Interviewer: The target is a bacterial glyoxalase-like domain protein: MFDHVIKVAFVVEDVAQAVEFYTQTLDLEVEARYPSGAGQGEDFVFLKSKTIYVELLPRKAMGGAPVGFHHLAFKADNVDTRLAELKRRGATITAEAFDAGVGGIRLGDFEGPGGVLLRLFSKPGL

The starting antibody Fv, numbered sequentially along each chain, is: VH: EVQLVESGGGLVQPGGSLRLSCAASGFTDKYGFMHWVRQAPGKGLEWLGEINPYAGDTDYADSVKGRFTISADTSKNTAYLQMNSLRAEDTAVYYCARSGFGYGGRPFQYWGQGTLVTVSS VL: DIQMTQSPSSLSASVGDRVTITCRASQDIIYFLAWYQQKPGKAPKLLIYSASSLQSGVPSRFSGSGSGTDFTLTISSLQPEDFATYYCQQYYDFPFTFGQGTKVEIK

The two are predicted to dock like this:
């Protein structure tokens, strides 16, 4: 069983502009940045709200994924075990458990109704 | 099962042209980058270029820029390498590869079997 | 262009040996570094990404370390199926570039 919804993620065209909106207009705070390898300023950005995170995904790092809503993430203490259980329950696994390579983040993906991307997520300290 | 299958290799004269295909299957995500990499006999690996199939963006190594063109047909899940003005030094096994996106970055997670292109007179 | 230089070019080793291969980038590539294994007549296979993350299905005897410009691939106890050529590759900036390769041979 996963604990809760931890994060909503959006693909954005301009990371700096998006950060400005969420911090200046909505008063969220940048919690973390991780380089994506898509160039200077093209970072994955975690924005802290009271209950969940808003993550910004730079379009240039997203392999053609469209700007806008990308995925919903659920906290999991053990991504590998939880993905195996989801598979037994009949979920379509779209990415087996893997290390993100940054932040100690471990991920695994499955498909929700309508083809929505759902993600299991763990990160040290969360 | 994820697969990439190259085709279209063969013998061609210097100055000639050849089109390679890379058919992709078994991928559950729609998005990713496609790459072409070549390996001359007894030599190392050389990245030739990439395409983002849905956005159409491409990038090329200088060694092939202007002579080679990468394209994709998303309805067929196929990427292409059009090779023009071929030279003897273009003789190689040509691989297609697919990289992921997002946190994992662009390491080449999946590779095809390769197709041999021989350029000789 | 970012040059990737591997050391050594080749090595001879016995089953059970610990093997290390180094890779140096001509500029800071942070951790955008992959290691590939290639056997004769076969396509390369991804072993390590992001300098130290093990690709799914790759045996745990493979590990990667380093950041910035200096990187290492380690095979903790060499197995018969590990005799191959190993390549590092940067994916920090275009053009993406490979090291020249390190051939690991049976002693």
């Amino acid at each position: 069983m996963f604990d809760h919804v931890i994060k909503v993620a959006f693909v954005v065209e301009d990371v700096a502009q998006a950060v400005e909106f969420y911090t200046q207009t909505l008063d969220l705070e940048v919690e973390a940045r991780y380089p994506s390898g898509a160039g200077q300023g093209e970072d994955f950005v975690f924005l802290k709200s009271k209950t969940i995170y808003v993550e910004l995904l730079p379009r240039k790092a997203m392999g053609g994924a469209p700007v806008g809503f990308h995925h919903l993430a659920f906290k999991a203490d053990n991504v590998d075990t939880r993905l195996a259980e989801l598979k037994r329950r009949g979920a379509t696994i779209t990415a087996e458990a893997f290390d993100a390579g940054v932040g100690g983040i471990r991920l695994g993906d499955f498909e929700g109704p309508g083809g929505v991307l759902l993600r299991l997520f763990s990160k040290p300290g969360l | 099962e994820v697969q990439l299958v190259e085709s279209g290799g063969g013998l061609v004269q210097p100055g000639g042209s050849l089109r390679l295909s890379c058919a992709a299957s078994g991928f559950t995500d729609k998005y990713g980058f496609m790459h072409w990499v070549r390996q001359a006999p007894g030599k190392g690996l050389e990245w030739l270029g990439e395409i983002n199939p849905y956005a159409g963006d491409t990038d090329y190594a200088d060694s092939v820029k202007g002579r080679f063109t990468i394209s994709a047909d998303t309805s067929k899940n196929t990427a292409y390498l059009q090779m023009n003005s071929l030279r003897a030094e273009d003789t190689a096994v040509y691989y297609c590869a697919r990289s992921g996106f997002g946190y994992g970055g662009r390491p080449f997670q999946y590779w095809g079997q390769g197709t041999l292109v021989t350029v000789s007179s | 262009d970012i040059q990737m230089t591997q050391s050594p070019s080749s090595l001879s080793a016995s089953v059970g040996d610990r093997v290390t291969i180094t890779c140096r980038a001509s500029q800071d590539i942070i951790y955008f570094l992959a290691w590939y294994q290639q056997k004769p007549g076969k396509a390369p296979k991804l072993l390590i990404y992001s300098a130290s993350s093990l690709q799914s299905g790759v045996p745990s005897r493979f590990s990667g370390s380093g950041s910035g410009t200096d990187f290492t691939l380690t095979i903790s106890s060499l197995q018969p199926e590990d005799f191959a050529t190993y390549y590092c590759q940067q994916y920090y900036d275009f053009p993406f570039t490979f090291g020249q390769g390190t051939k690991v041979e049976i002693k």

Where does it sit?

Designer: Across target strands bearing Phe44, Phe46 and Glu55, and the loops around Gly37, Gly63 and Ala100. All structures and outcomes here are computed, not measured. Each round is compared with the template, the best design so far.

Interviewer: Where does heavy-chain Y31F plus light-chain Y49V+S50T stand?

Designer: Far behind in predicted binding, with no reliable pose. Heavy-chain Tyr31 loses its hydroxyl beside target Gly64 to Pro66, and light-chain Ser50 grows near target Gly101. Valine cannot reproduce light-chain Tyr49's hydrogen bond to target Asp99's backbone, which may contribute.

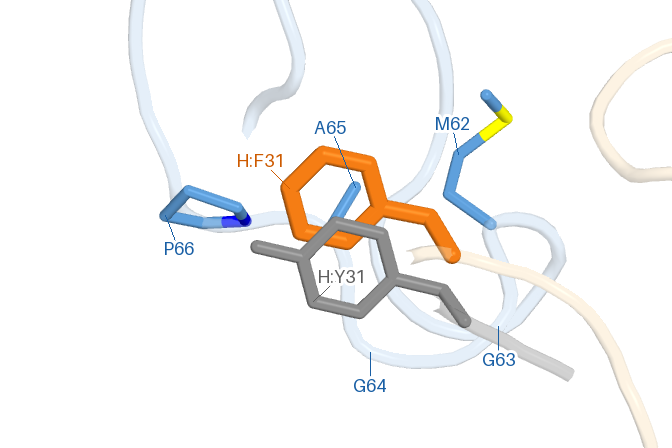
Heavy-chain Y31F beside target Met62 to Pro66, with old side chains gray, new ones orange and target residues blue. Only one of the repeated predictions is pictured each time, with dashes for its possible hydrogen bonds; some don't hold up in repeat predictions, and the text doesn't count them.

Interviewer: Does heavy-chain Y103G+R106S outperform the template?

Designer: No, it is predicted to underperform badly, without a credible placement. Arg106 only grazes the target, but Tyr103 lies against target Phe44, Phe46, Ala100 and Leu107 and hydrogen-bonds to Glu55. Glycine presumably leaves that space empty.

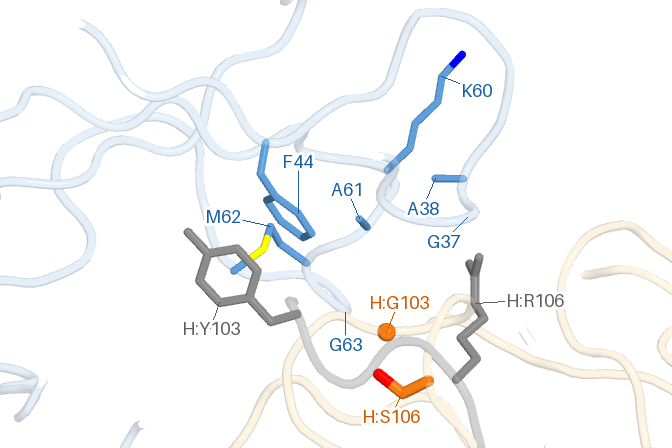
Heavy-chain Y103G+R106S on the earlier pose, near target Gly37, Phe44 and Lys60.

Interviewer: Suppose we introduce heavy-chain F101L plus light-chain Y31I?

Designer: Binding would probably weaken sharply, and no dependable pose emerges. Aliphatic side chains may poorly replace the broad rings of heavy-chain Phe101, against target Met62 and Gly63, and light-chain Tyr31, against target Val102.

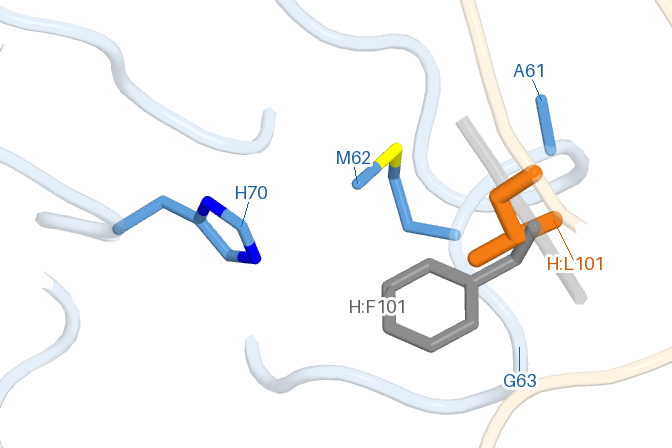
Heavy-chain F101L near target Met62, Gly63 and His70.

Interviewer: Following heavy-chain N52D+G102S, how does the binder compare?

Designer: It is predicted to bind better and becomes the template. Asp52 stays against target Gly63 and adds a hydrogen bond to Gly64's backbone, a natural partner for a carboxylate. Ser102 gives up glycine's backbone bond to target Ala61, while heavy-chain Tyr103 gains one to target Ala100. Either swap could be responsible.

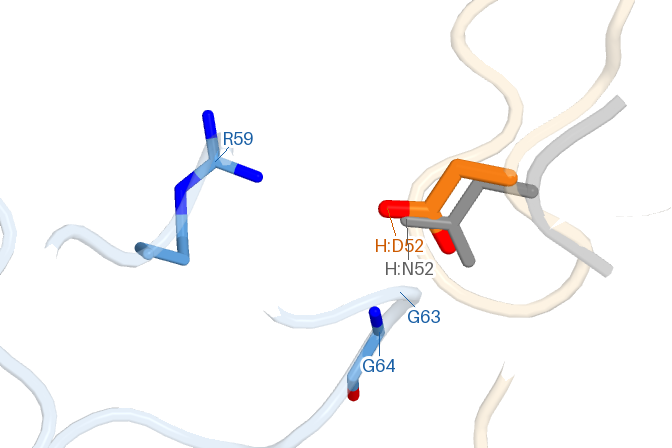
Heavy-chain N52D near target Arg59, Gly63 and Gly64.

Interviewer: Should I prioritize heavy-chain F33W plus light-chain F96L?

Designer: No, predicted binding falls. The larger heavy-chain ring adds target Met62 to its contacts with Ala61 and Gly63, and light-chain position 96 has no lasting target contact either way. The contacts don't explain the drop.

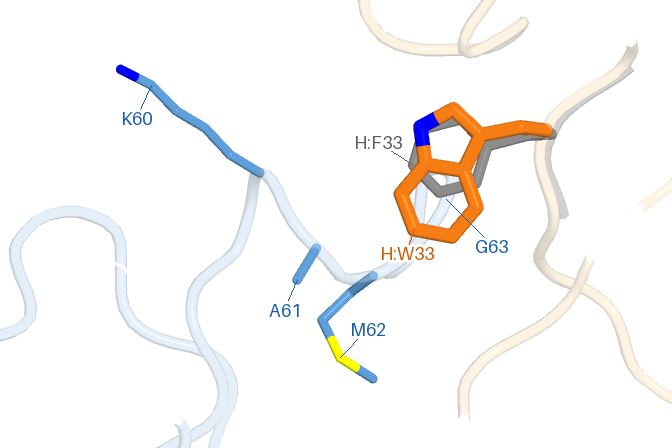
Heavy-chain F33W beside target Lys60 to Gly63.

Interviewer: Can I order heavy-chain Y31L plus light-chain S53V without losing binding?

Designer: No, a steep drop is expected. Light-chain Val53 settles against target Asp99 and Gly101, but heavy-chain Leu31 loses tyrosine's hold on target Gly64 to Pro66. Neighboring Gly32 loses its backbone bond to target Gly63, suggesting the ring helps seat this loop.

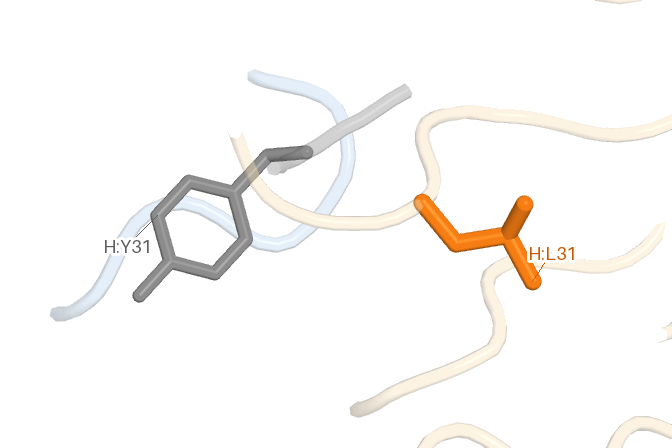
Heavy-chain Y31L, with the old binder laid onto the new pose.

Interviewer: Where does heavy-chain G32D+Y103F+G104P rank?

Designer: Far behind in the predictions, with no trustworthy pose. Phe103 lacks the hydroxyl that bonds to target Glu55. Gly32 and Gly104 make backbone bonds to target Gly63 and Ala100, which larger or stiffer residues could disturb.

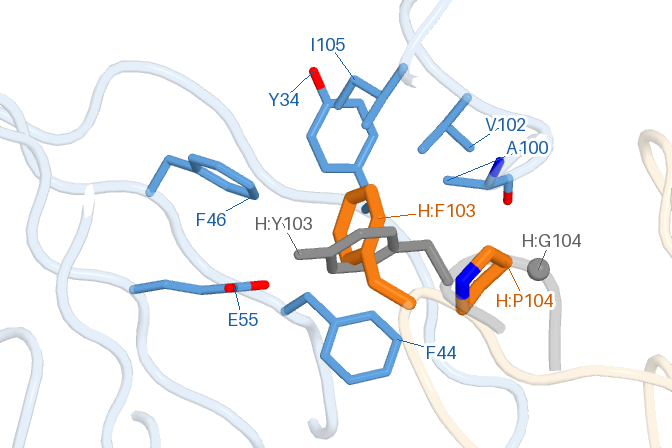
Heavy-chain Y103F+G104P near target Phe44, Glu55 and Ala100.

Interviewer: Does heavy-chain Y54A+Y103E plus light-chain Y31I beat the template?

Designer: No, it is modelled as much worse, its position unresolved. Heavy-chain Glu103 would bring negative charge beside target Glu55 and a hydrophobic patch, a plausible penalty. The rings touching target Val102 and brushing Gly64 also disappear.

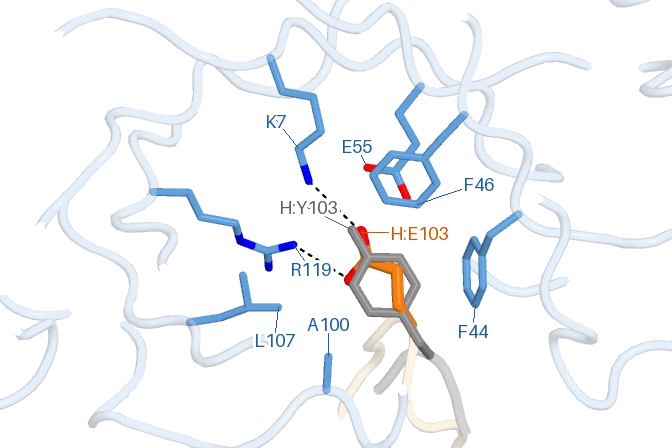
Heavy-chain Y103E near target Phe44, Phe46 and Glu55.

Interviewer: What would heavy-chain G32D+F101L do?

Designer: It would probably weaken binding. Asp32 loses glycine's backbone bond to target Gly63. Phe101 rests on target Phe44 and Met62 in the template, whereas leucine merely skims Ala61 and Phe98. Either loss could matter.

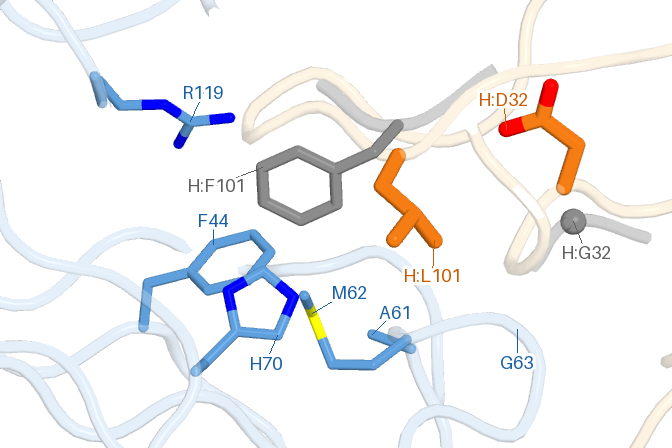
Heavy-chain G32D+F101L near target Phe44, Met62 and Gly63.

Interviewer: How does the binder compare after light-chain F32L+Y49F?

Designer: It is predicted to bind worse. Phe32 covers target Pro35, Ser36 and Gly37, but leucine reaches only Pro35. Phe49 still touches target Asp99 and adds Gly101, yet lacks the hydroxyl for tyrosine's hydrogen bond.

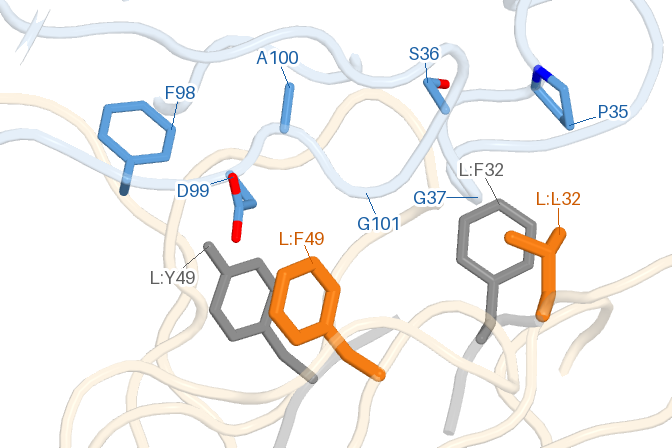
Light-chain F32L+Y49F near target Pro35 to Gly37 and Asp99.

Interviewer: Is heavy-chain F101R plus light-chain F32Y worth prioritizing?

Designer: No, predicted binding plunges and the pose is uncertain. Arginine may suit the nonpolar target Phe44 and Met62 poorly, and the added light-chain hydroxyl might crowd target Pro35 to Gly37.

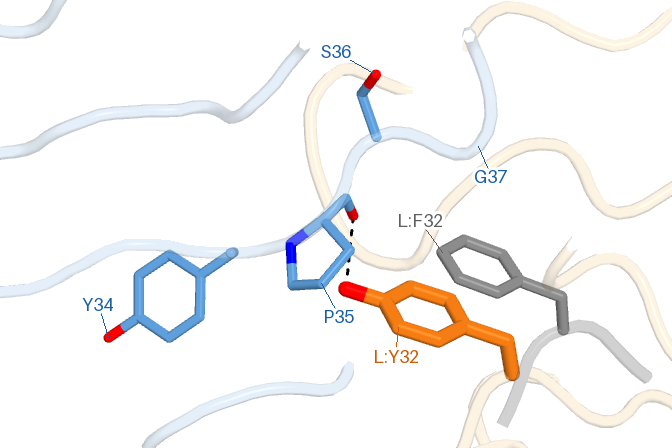
Light-chain F32Y beside target Tyr34 to Gly37.

Interviewer: Can I safely order heavy-chain F33Q+Y103I?

Designer: No, binding likely drops heavily, with no convincing placement. Gln33 removes a ring from target Ala61 and Gly63. Ile103 remains hydrophobic but offers neither a flat face for target Phe44 and Phe46 nor a donor for Glu55.

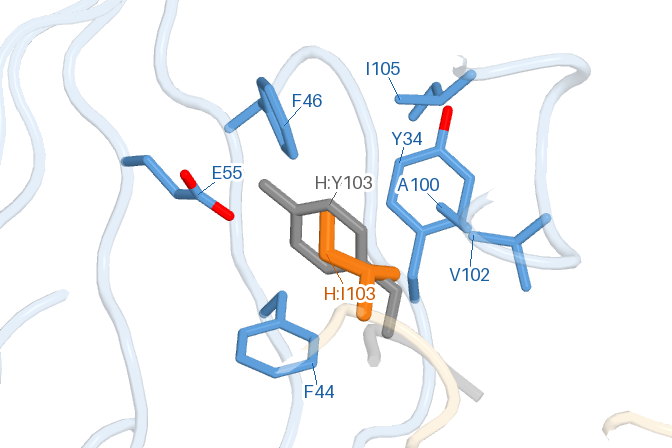
Heavy-chain Y103I near target Phe44, Phe46 and Glu55.

Interviewer: Where does heavy-chain G105Q plus light-chain Y91D stand?

Designer: Far ahead in predicted binding, so it becomes the template. Heavy-chain Gln105's amide can reach where glycine cannot, and it bonds to target Ala100's backbone as heavy-chain Tyr103 and Gly104 lose their bonds there. Light-chain Asp91 only brushes target Ala38, but its neighbors Tyr92 and Asp93 gain bonds to the backbone of target Ala38 and Gly39. Removing the bulky Tyr91 may let these loops approach, though neither swap is isolated.

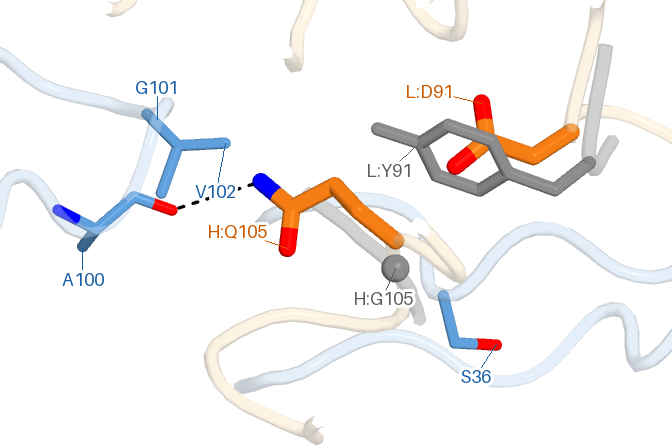
Heavy-chain G105Q plus light-chain Y91D, with target Ser36 and Ala100 to Val102.

Interviewer: Does heavy-chain T28L+F33I outperform that template?

Designer: No, it is predicted to fall far short, without a settled pose. Leucine cannot supply Thr28's hydrogen bond to target Thr94's backbone, and branched Ile33 may fit target Ala61 and Gly63 less well than a ring.

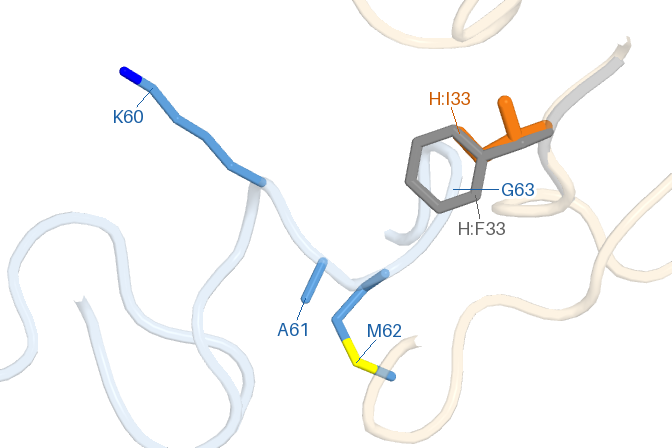
Heavy-chain F33I on the earlier pose, beside target Lys60 to Gly63.

Interviewer: Suppose we make heavy-chain Y103R plus light-chain F32Q+F96I?

Designer: Binding would probably weaken greatly, and the modelled pose moves. Heavy-chain Arg103 keeps no stable contact, even with the oppositely charged target Glu55. Light-chain Gln32 only grazes target Ser36 and Gly37, and Ile96 loses the contact Phe96 now makes with target Ala38.

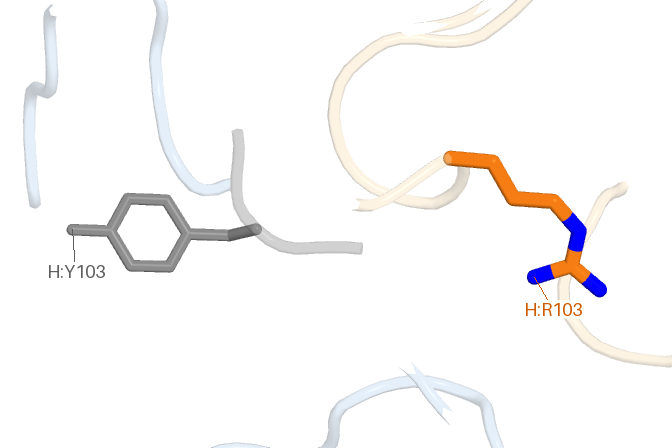
Heavy-chain Y103R, with the old binder laid onto the new pose.

Interviewer: Following heavy-chain D29R+F33W+G100V, how does it compare?

Designer: It is predicted to bind better and becomes the template. Asp29 has no lasting contact, whereas Arg29 lies against target Phe98 and forms a salt bridge with Asp109, despite the like-charged Arg119 nearby. Trp33 again adds target Met62, and Val100 makes no regular contact. Arg29 is a plausible contributor, but since Trp33 also appears in a losing round, its own effect remains unclear.

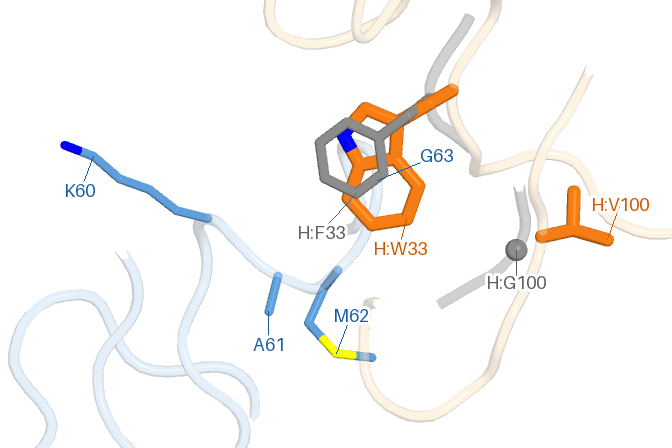
Heavy-chain F33W+G100V near target Lys60 to Gly63.

Interviewer: Should I prioritize heavy-chain Y31N+D52Q plus light-chain F94M?

Designer: No, predicted binding falls steeply and the binder shifts. Heavy-chain Asn31 leaves target Gly64 to Pro66 for Asp109 and Leu117, while Gln52 loses aspartate's bond to target Gly64. Light-chain Met94 loses phenylalanine's contact with target Ala38.

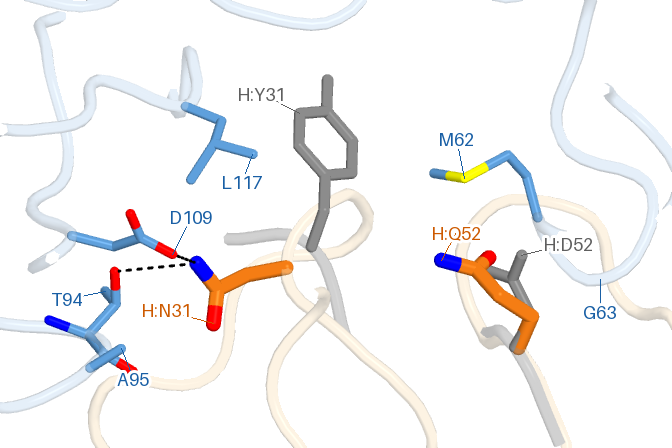
Heavy-chain Y31N+D52Q, with the old binder on the new pose, near target Gly63, Asp109 and Leu117.

Interviewer: Which design comes out best?

Designer: The one carrying heavy-chain D29R+F33W+N52D+G100V+G102S+G105Q plus light-chain Y91D, predicted to bind far better than the start, with a confidently modelled interface: VH: EVQLVESGGGLVQPGGSLRLSCAASGFTRKYGWMHWVRQAPGKGLEWLGEIDPYAGDTDYADSVKGRFTISADTSKNTAYLQMNSLRAEDTAVYYCARSVFSYGQRPFQYWGQGTLVTVSS VL: DIQMTQSPSSLSASVGDRVTITCRASQDIIYFLAWYQQKPGKAPKLLIYSASSLQSGVPSRFSGSGSGTDFTLTISSLQPEDFATYYCQQDYDFPFTFGQGTKVEIK

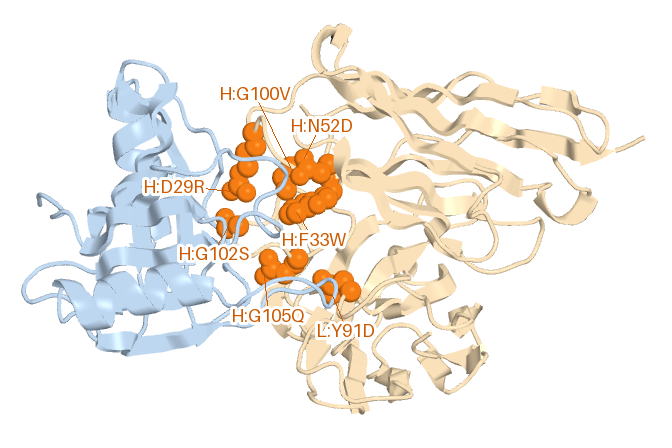
The final complex, with the target pale blue, the binder pale orange and changed side chains as orange spheres.

Interviewer: What does this target want from a binder?

Designer: The predictions favor heavy-chain Tyr103, with its ring against target Phe44 and its hydroxyl at Glu55. They favor aromatics along the target's glycine-rich loops: heavy-chain positions 31 and 33 on Ala61 to Pro66, and light-chain Phe32, Phe94 and Phe96 on Pro35 to Ala38.

They also favor hydrogen-bond partners for the target's backbone: heavy-chain Thr28, Gly32, Asp52 and Gln105, and light-chain Tyr49, Asp91 and Tyr92. Heavy-chain Arg29 supplies a charge partner for target Asp109.

They disfavor replacing heavy-chain Tyr31, Gly32, Phe101 or Tyr103, or light-chain Tyr31, Phe32 or Tyr49. Every round combines swaps, so these preferences for individual positions remain inferences.